The target is a heavy metal-binding domain-containing protein from Pseudomonadota.

Target sequence: MDKVLFTTENLPEGLIVKEVFGMIQVTGTVEVSNKGVIRGLLERKRNEYQEVIDSFVNSAPSEANAILGVQISTSSQQFSNGTFLYITYIGTPATIENVQA

Starting nanobody, numbered sequentially like the target: QVQLQESGGGLVQAGGSLRLSCAASGTIFSIITMGWYRQAPGKERELVASILVDGTTDYADSVKGRFTISRDNAKNTVYLQMNSLKPEDTAVYYCAVEVLFASPDDPFKSYWGQGTQVTVSS

A model of the two together, with the target as the first chain:
């Protein structure tokens, strides 16, 4: 879990890409409405969001210390038993290092 | 950080209409849920309406058919159109948003506005 995520493919000055790995994508689900009960913002379970991004980071090669070009896509679907939010993280794992070294 | 600014509250006669707006600003990656809560004196804060990123809405039973929530994703703004207002709708209305970040340490945050007063006179 000690990987730095960047939302751009270009790194800040002073960092270079040493190696790039295959793109990864993880989709997780979060229940927004269960059994028709109105779901308030204060009642949402926070750990479910953490699990999605953790799964994403853990799908990267252990050698990678960064994930570049990270994008977040969301959608939702209503079913008879509830409404579910689908959260997708996409990115390109890489190794990066400081040029000063 | 995300800041929320509500506007559009005020005093209105019963049967009237108001439109609340809430604009989110700051560093924003993905706003998944936007919504409105209200709190009347002596009562607990309650959900009024919420809207998901794809436009799916949810309403409290007490406002169905009278209130309409909408969002403008390009402006990171949520609206609440309140029609056929009743004295029972008198409350402080709070905007709230849920935001996802590409940050493994803190990937999800909720933000609340300071609230805007809506007063419906009989």
């Amino acid at each position: 879990m000690d990987k730095v995520l960047f939302t751009t493919e270009n790194l800040p000055e002073g960092l270079i890409v040493k190696e790039v790995f295959g793109m990864i994508q993880v989709t997780g689900t979060v229940e927004v409405s269960n059994k028709g009960v109105i779901r308030g913002l204060l009642e949402r379970k926070r750990n479910e969001y953490q699990e999605v991004i953790d799964s994403f980071v853990n799908s990267a090669p252990s050698e990678a210390n960064a994930i570049l070009g990270v994008q977040i896509s969301t959608s939702s679907q209503q079913f008879s038993n509830g409404t579910f939010l689908y959260i997708t993280y996409i990115g390109t794992p890489a190794t990066i290092e400081n040029v000063q070294a | 950080q995300v800041q929320l600014q509500e506007s559009g509250g005020g005093l209105v006669q019963a049967g009237g209409s108001l439109r609340l707006s809430c604009a989110a600003s700051g560093t924003i990656f993905s706003i998944i849920t936007m919504g409105w809560y209200r709190q009347a004196p002596g009562k607990e804060r309650e959900l009024v309406a919420s809207i998901l990123v794809d436009g799916t809405t949810d309403y409290a039973d007490s406002v169905k058919g009278r209130f309409t929530i909408s969002r403008d994703n390009a402006k990171n703004t949520v609206y609440l159109q309140m029609n056929s207002l009743k004295p029972e709708d008198t409350a402080v209305y709070y905007c709230a948003v849920e935001v996802l970040f590409a940050s493994p340490d803190d990937p999800f945050k909720s933000y609340w506005g300071q609230g805007t007063q809506v007063t419906v006179s009989s």

All structures and outcomes here are model predictions, untested by experiment.

## Step 1

D58→S/F108→Y changed a CDR2 aspartate that grazed target I38 and R39, and a CDR3 phenylalanine resting on target Y49. Predicted binding was on par with the starting design, which remained the running best. S58 made no lasting contact, while Y108 kept Y49 and added target R46, suggesting room for a hydroxyl on this ring.

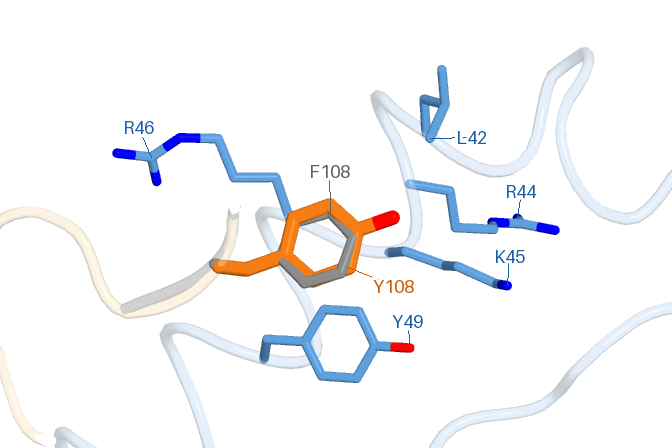
F108→Y near target R46 and Y49, with the old side chain gray, the new one orange and target residues blue. Each close-up shows one of several predicted models, with close polar atoms joined by dashes; the text counts only contacts that most of the models share.

## Step 2

D54→L/F108→T replaced CDR2's hydrogen-bond partner for target S76 and the ring against target Y49. Predicted affinity fell sharply, and the pair was dropped. The complex could not be modelled reliably. Leucine cannot hydrogen-bond through its side chain and threonine covers less surface than a ring, so either could have been responsible.

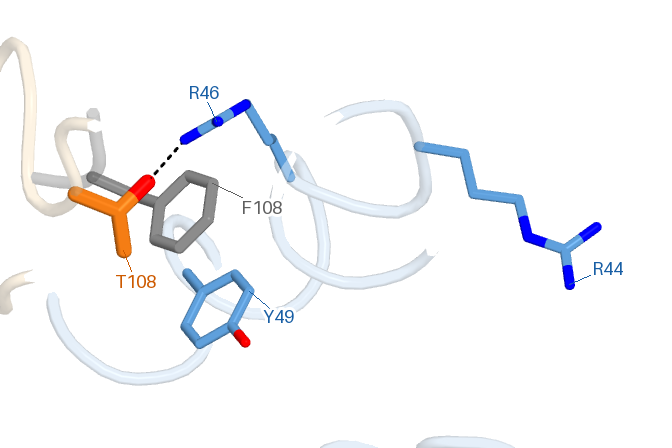
F108→T near target R44, R46 and Y49.

## Step 3

S30→F/D54→A altered a CDR1 serine lying against target I72 and the aspartate bonded to target S76. The mutations were predicted to make the nanobody bind worse and were discarded. F30 reached target T74 as well as I72, but A54 only brushed S76. The extra packing may not have repaid the lost hydrogen bond.

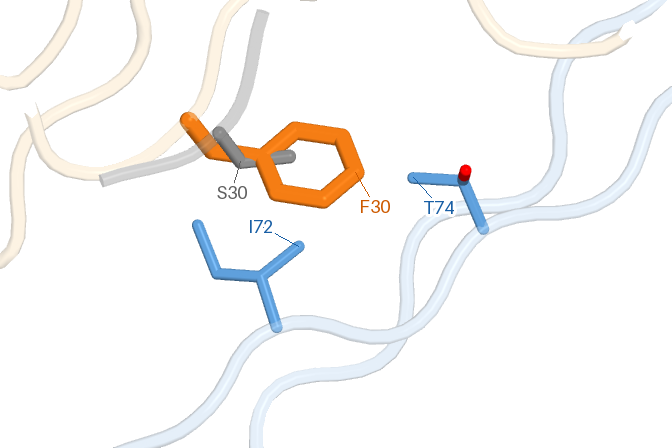
S30→F beside target I72 and T74.

## Step 4

S30→N/P104→G changed the same serine and a CDR3 proline that packed against target L5 and I53, its backbone bonded to target Q50. The computed binding call was a loss, so neither was kept. No dependable pose emerged. Glycine may have removed packing and loosened the loop, though its effect was not isolated.

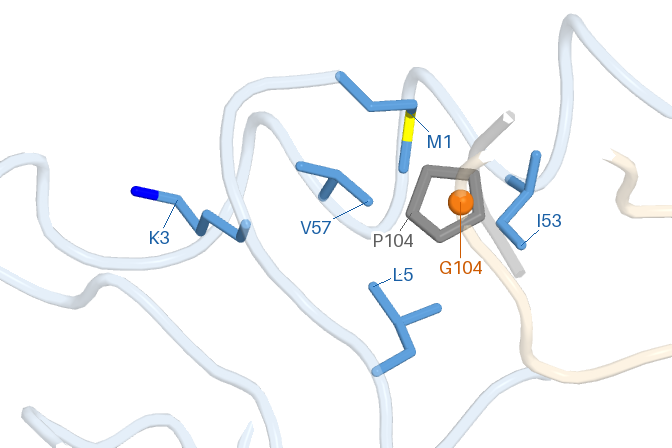
P104→G near target L5, I53 and V57.

## Step 5

E98→R/D105→Y replaced two CDR3 acids, the first against target L41 and the second skimming target Q50. The variant was predicted to bind far more loosely than the running best and was set aside. Its placement was uncertain, but an arginine near target R44 and K45 could have met charge repulsion.

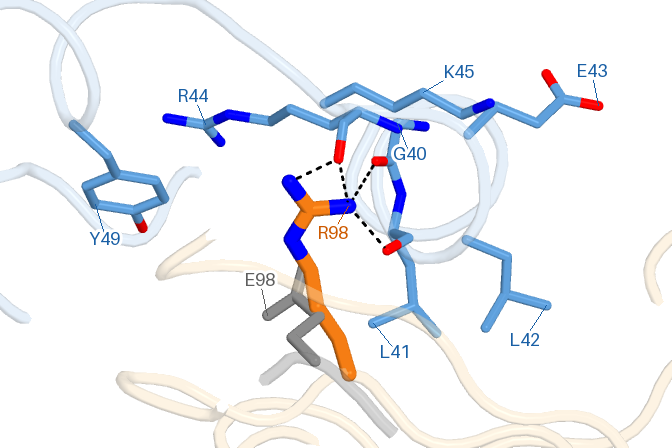
E98→R near target L41, R44 and K45.

## Step 6

A102→S/P104→F changed the CDR3 alanine on target V70 and the proline on target L5 and I53. Modelled affinity dropped steeply, and the running best stood. Without a trustworthy pose, either a hydroxyl facing valine or a bulky ring replacing proline was a plausible cause.

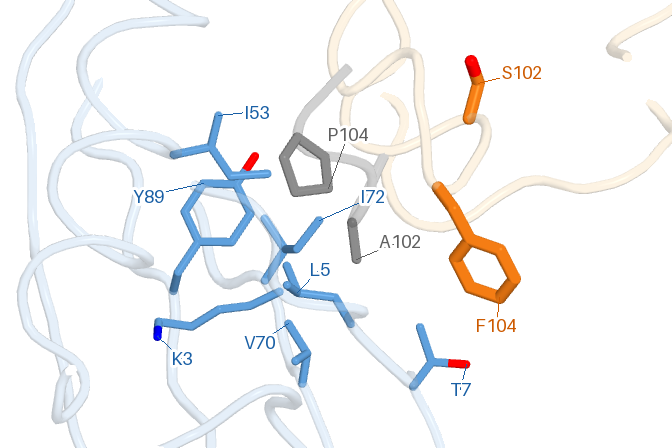
A102→S/P104→F, laid onto the earlier design's pose, near target L5, I53 and V70.

## Step 7

V53→W/F108→W put tryptophans in place of a CDR2 valine grazing target T74 and S75, and the ring on target Y49. The pair was expected to make binding much worse and was rejected. The model found no convincing arrangement, perhaps because one or both tryptophans were too large.

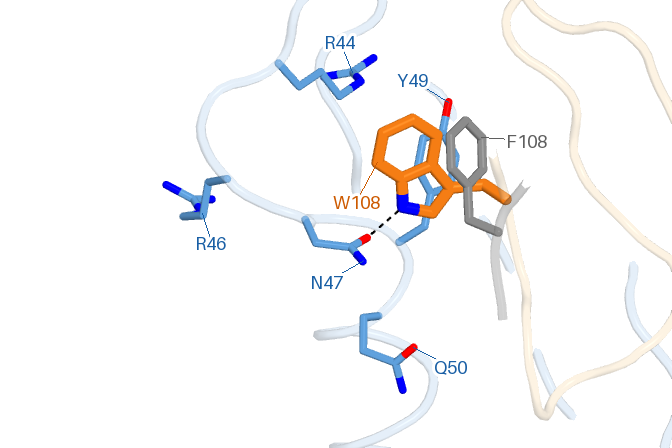
F108→W near target R46, Y49 and Q50.

## Step 8

F29→D/S30→K changed neighbouring CDR1 residues that packed against target T7 and I72, respectively. The predicted binding call was a gain, making this the running best. D29 only brushed T7 and I72, while K30 lay across I72 and target T74. Binder T56 stopped packing on target Q78. Lysine's long carbon chain may have suited this strand surface, but F30 had reached the same residues, so contacts alone did not explain the gain.

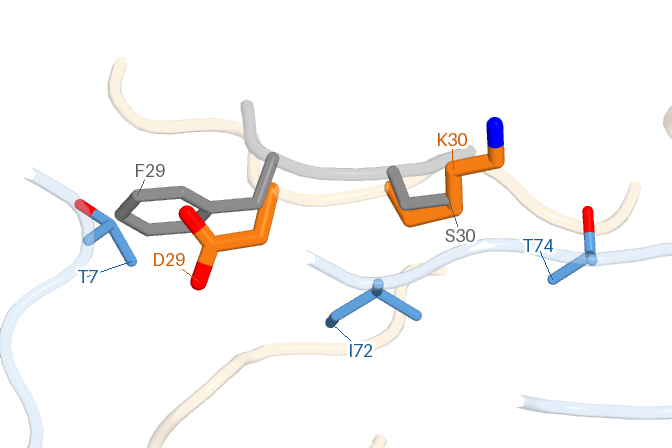
F29→D/S30→K near target T7, I72 and T74.

## Step 9

D54→M/E98→S replaced the aspartate bonded to target S76 and the glutamate against target L41. Binding was predicted to be looser than in the running best, which was retained. M54 touched S76 without a hydrogen bond, S98 bonded to the backbone of L41, and binder P104 lost target I53. Every replacement of binder D54 had accompanied a loss, suggesting that its hydrogen bond mattered, although none was tested alone.

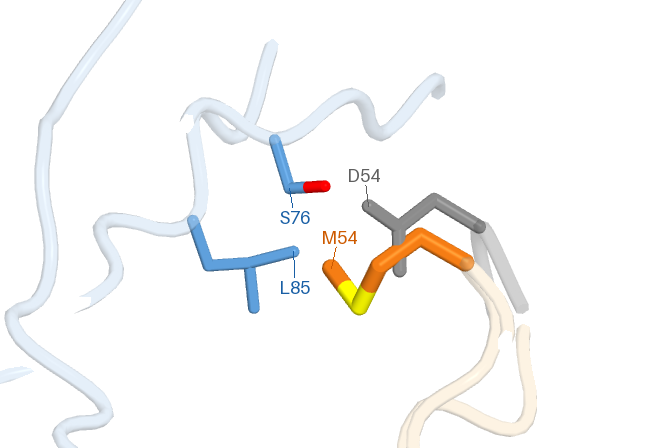
D54→M near target S76 and L85.

## Step 10

A96→Y/P107→V changed a CDR3 alanine in faint contact with target L41 and a proline against target Q50 and I53. Predicted affinity rose, and both mutations entered the running best. Y96 only grazed target L42, while V107 added target Y49 to the proline's contacts.

Elsewhere, binder T33, Y37 and E98 left target L41. E98 formed a salt bridge with target K45, and binder F108 gained packing on L42 and K45. A closer fit along this target helix may have driven the gain, with neither mutation separately creditable.

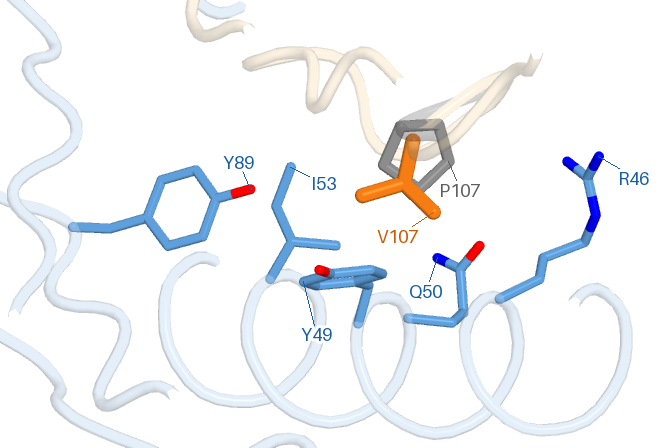
P107→V beside target Y49, Q50 and I53.

## Step 11

K30→P/L100→F replaced the lysine on target I72 and a CDR3 leucine nestled among target Y49, I72 and I87. The mutations were predicted to weaken binding greatly and were dropped. No reliable pose was available. Proline may have distorted CDR1, or phenylalanine may have overfilled the leucine's site.

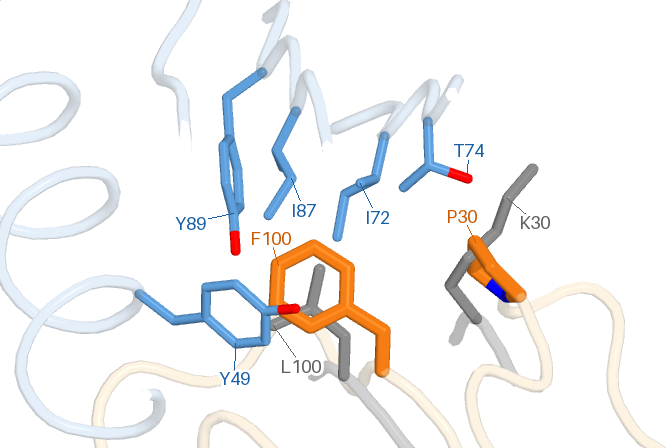
K30→P/L100→F near target Y49, I72 and I87.

## Step 12

V53→I/K109→S altered a valine skimming target T74 and L85, and a CDR3 lysine with no persistent target contact. The computed binding call was essentially no change, and the running best stayed. I53 touched the same residues just as lightly, S109 remained unengaged, and binder A102 lost target V70. Both mutated positions seemed peripheral enough to accept these changes.

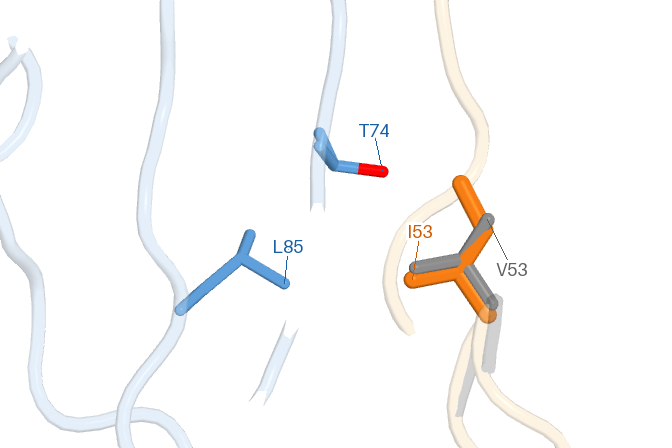
V53→I near target T74 and L85.

## Step 13

L52→N/F108→T changed a CDR2 leucine on target V32 and the phenylalanine now packed against target L42, K45, R46 and Y49, with a backbone hydrogen bond to R46. The variant was expected to bind far more loosely and was discarded. Its pose was unresolved. Both mutations removed hydrophobic surface, and a second large loss involving T108 suggested, without proving, that the ring was needed.

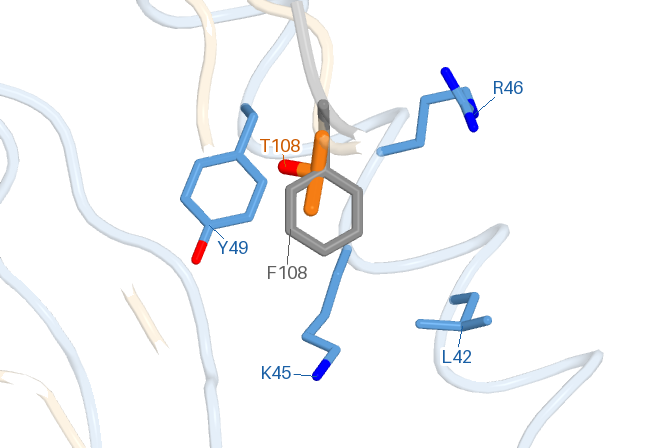
F108→T, laid onto the earlier design's pose, near target L42, K45, R46 and Y49.

## Step 14

D58→L/P104→Y replaced an aspartate then without stable contacts and the proline on target L5, I53 and Q50. Predicted affinity went far down, so neither was adopted. L58 packed on target T83. Y104 kept the backbone bond to Q50 but traded L5 and I53 for target D54 and V57, hydrogen-bonding to that aspartate.

CDR2 gained bonds involving target S76 and Q78, and binder L47 reached target N34, but binder F101 lost its backbone bond to target Y89. The large ring may have displaced CDR3 at a cost the new contacts could not offset.

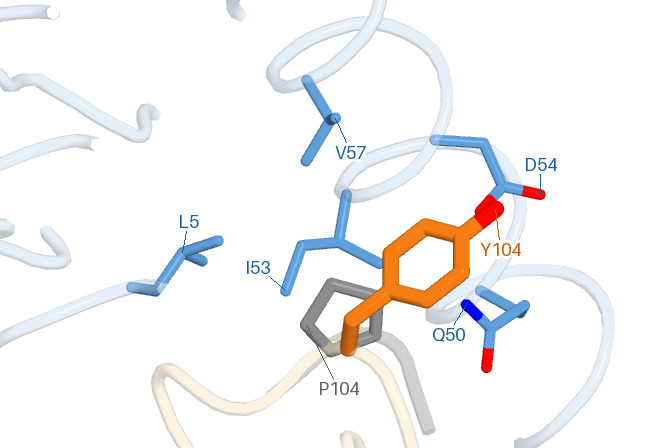
P104→Y near target Q50, D54 and V57.

## Step 15

T56→I/L100→V changed a CDR2 threonine grazing target Q78 and the leucine among target Y49, I72 and I87. The pair was predicted to improve binding and became the running best. I56 packed on Q78, and V100 kept Y49 and I87 while releasing I72. Binder framework residues Y37 and W112 both gained target V37. Isoleucine's added hydrophobic surface, a better seating around the smaller valine, or both may have helped.

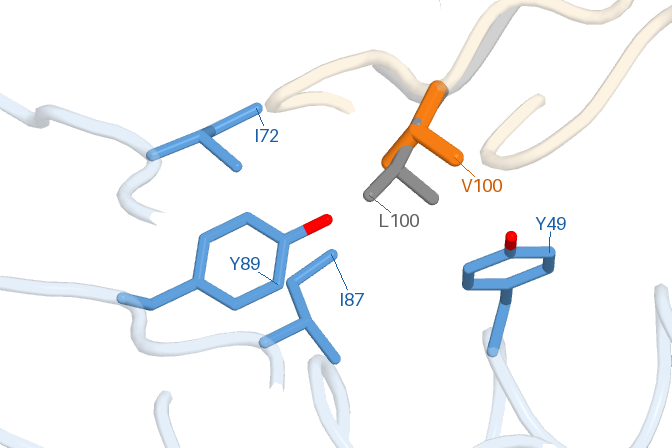
L100→V near target Y49, I72 and I87.

## Step 16

D58→H/P104→Q replaced the aspartate, now against target N34, and the proline on target L5, I53 and Q50. The predicted binding call was about level, leaving the running best unchanged. H58 kept N34. Q104 lost L5 but retained I53 and the backbone bond to Q50, adding packing on target V57 and a hydrogen bond to target D54. Flexible glutamine may have fitted where aromatic rings did not.

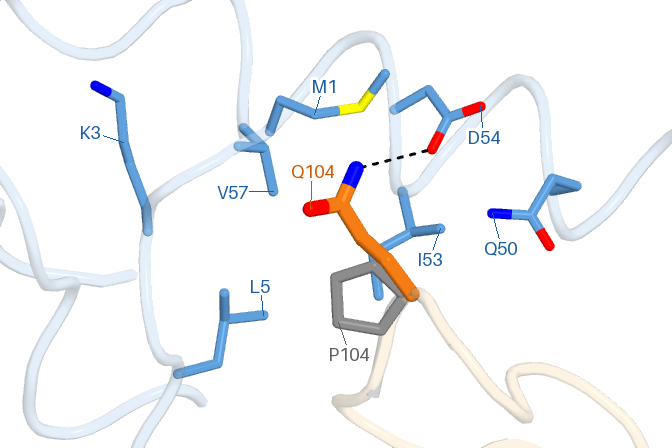
P104→Q near target Q50, I53, D54 and V57.

## What the target wants

The best design came from step 15 and carried F29→D/S30→K/T56→I/A96→Y/L100→V/P107→V. It had a confidently modelled interface and was predicted to bind far better than the start.

Final sequence: QVQLQESGGGLVQAGGSLRLSCAASGTIDKIITMGWYRQAPGKERELVASILVDGITDYADSVKGRFTISRDNAKNTVYLQMNSLKPEDTAVYYCYVEVVFASPDDVFKSYWGQGTQVTVSS

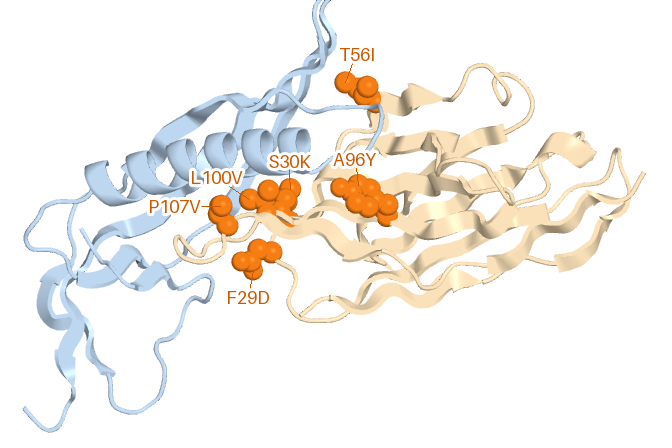
The final complex, with the target pale blue, the binder pale orange and side chains differing from the start as orange spheres.

The predictions favored a largely hydrophobic CDR3 against the target's helix and strands. That meant phenylalanine at binder 108 (tyrosine was tolerated earlier) on target L42, K45, R46 and Y49, with valines at 100 and 107 sharing Y49. Binder A102 covered target V70, and proline or glutamine suited 104, against target I53. Around these, binder K30, I32, L52 and I56 packed on target I72, L85, V32 and Q78, respectively, while binder Y37, Y96 and W112 met target V37.

The favored polar anchors were binder D54 to target S76, binder E98 to target K45, and backbone bonds from binder 101 and 104 to target Y89 and Q50.

Because mutations came in pairs, the cautions are inferences. The predictions argued against replacing binder D54 or E98, aromatics at 100 or 104, glycine at 104, threonine at 108, tryptophan at 53 or 108, proline at 30 and asparagine at 52.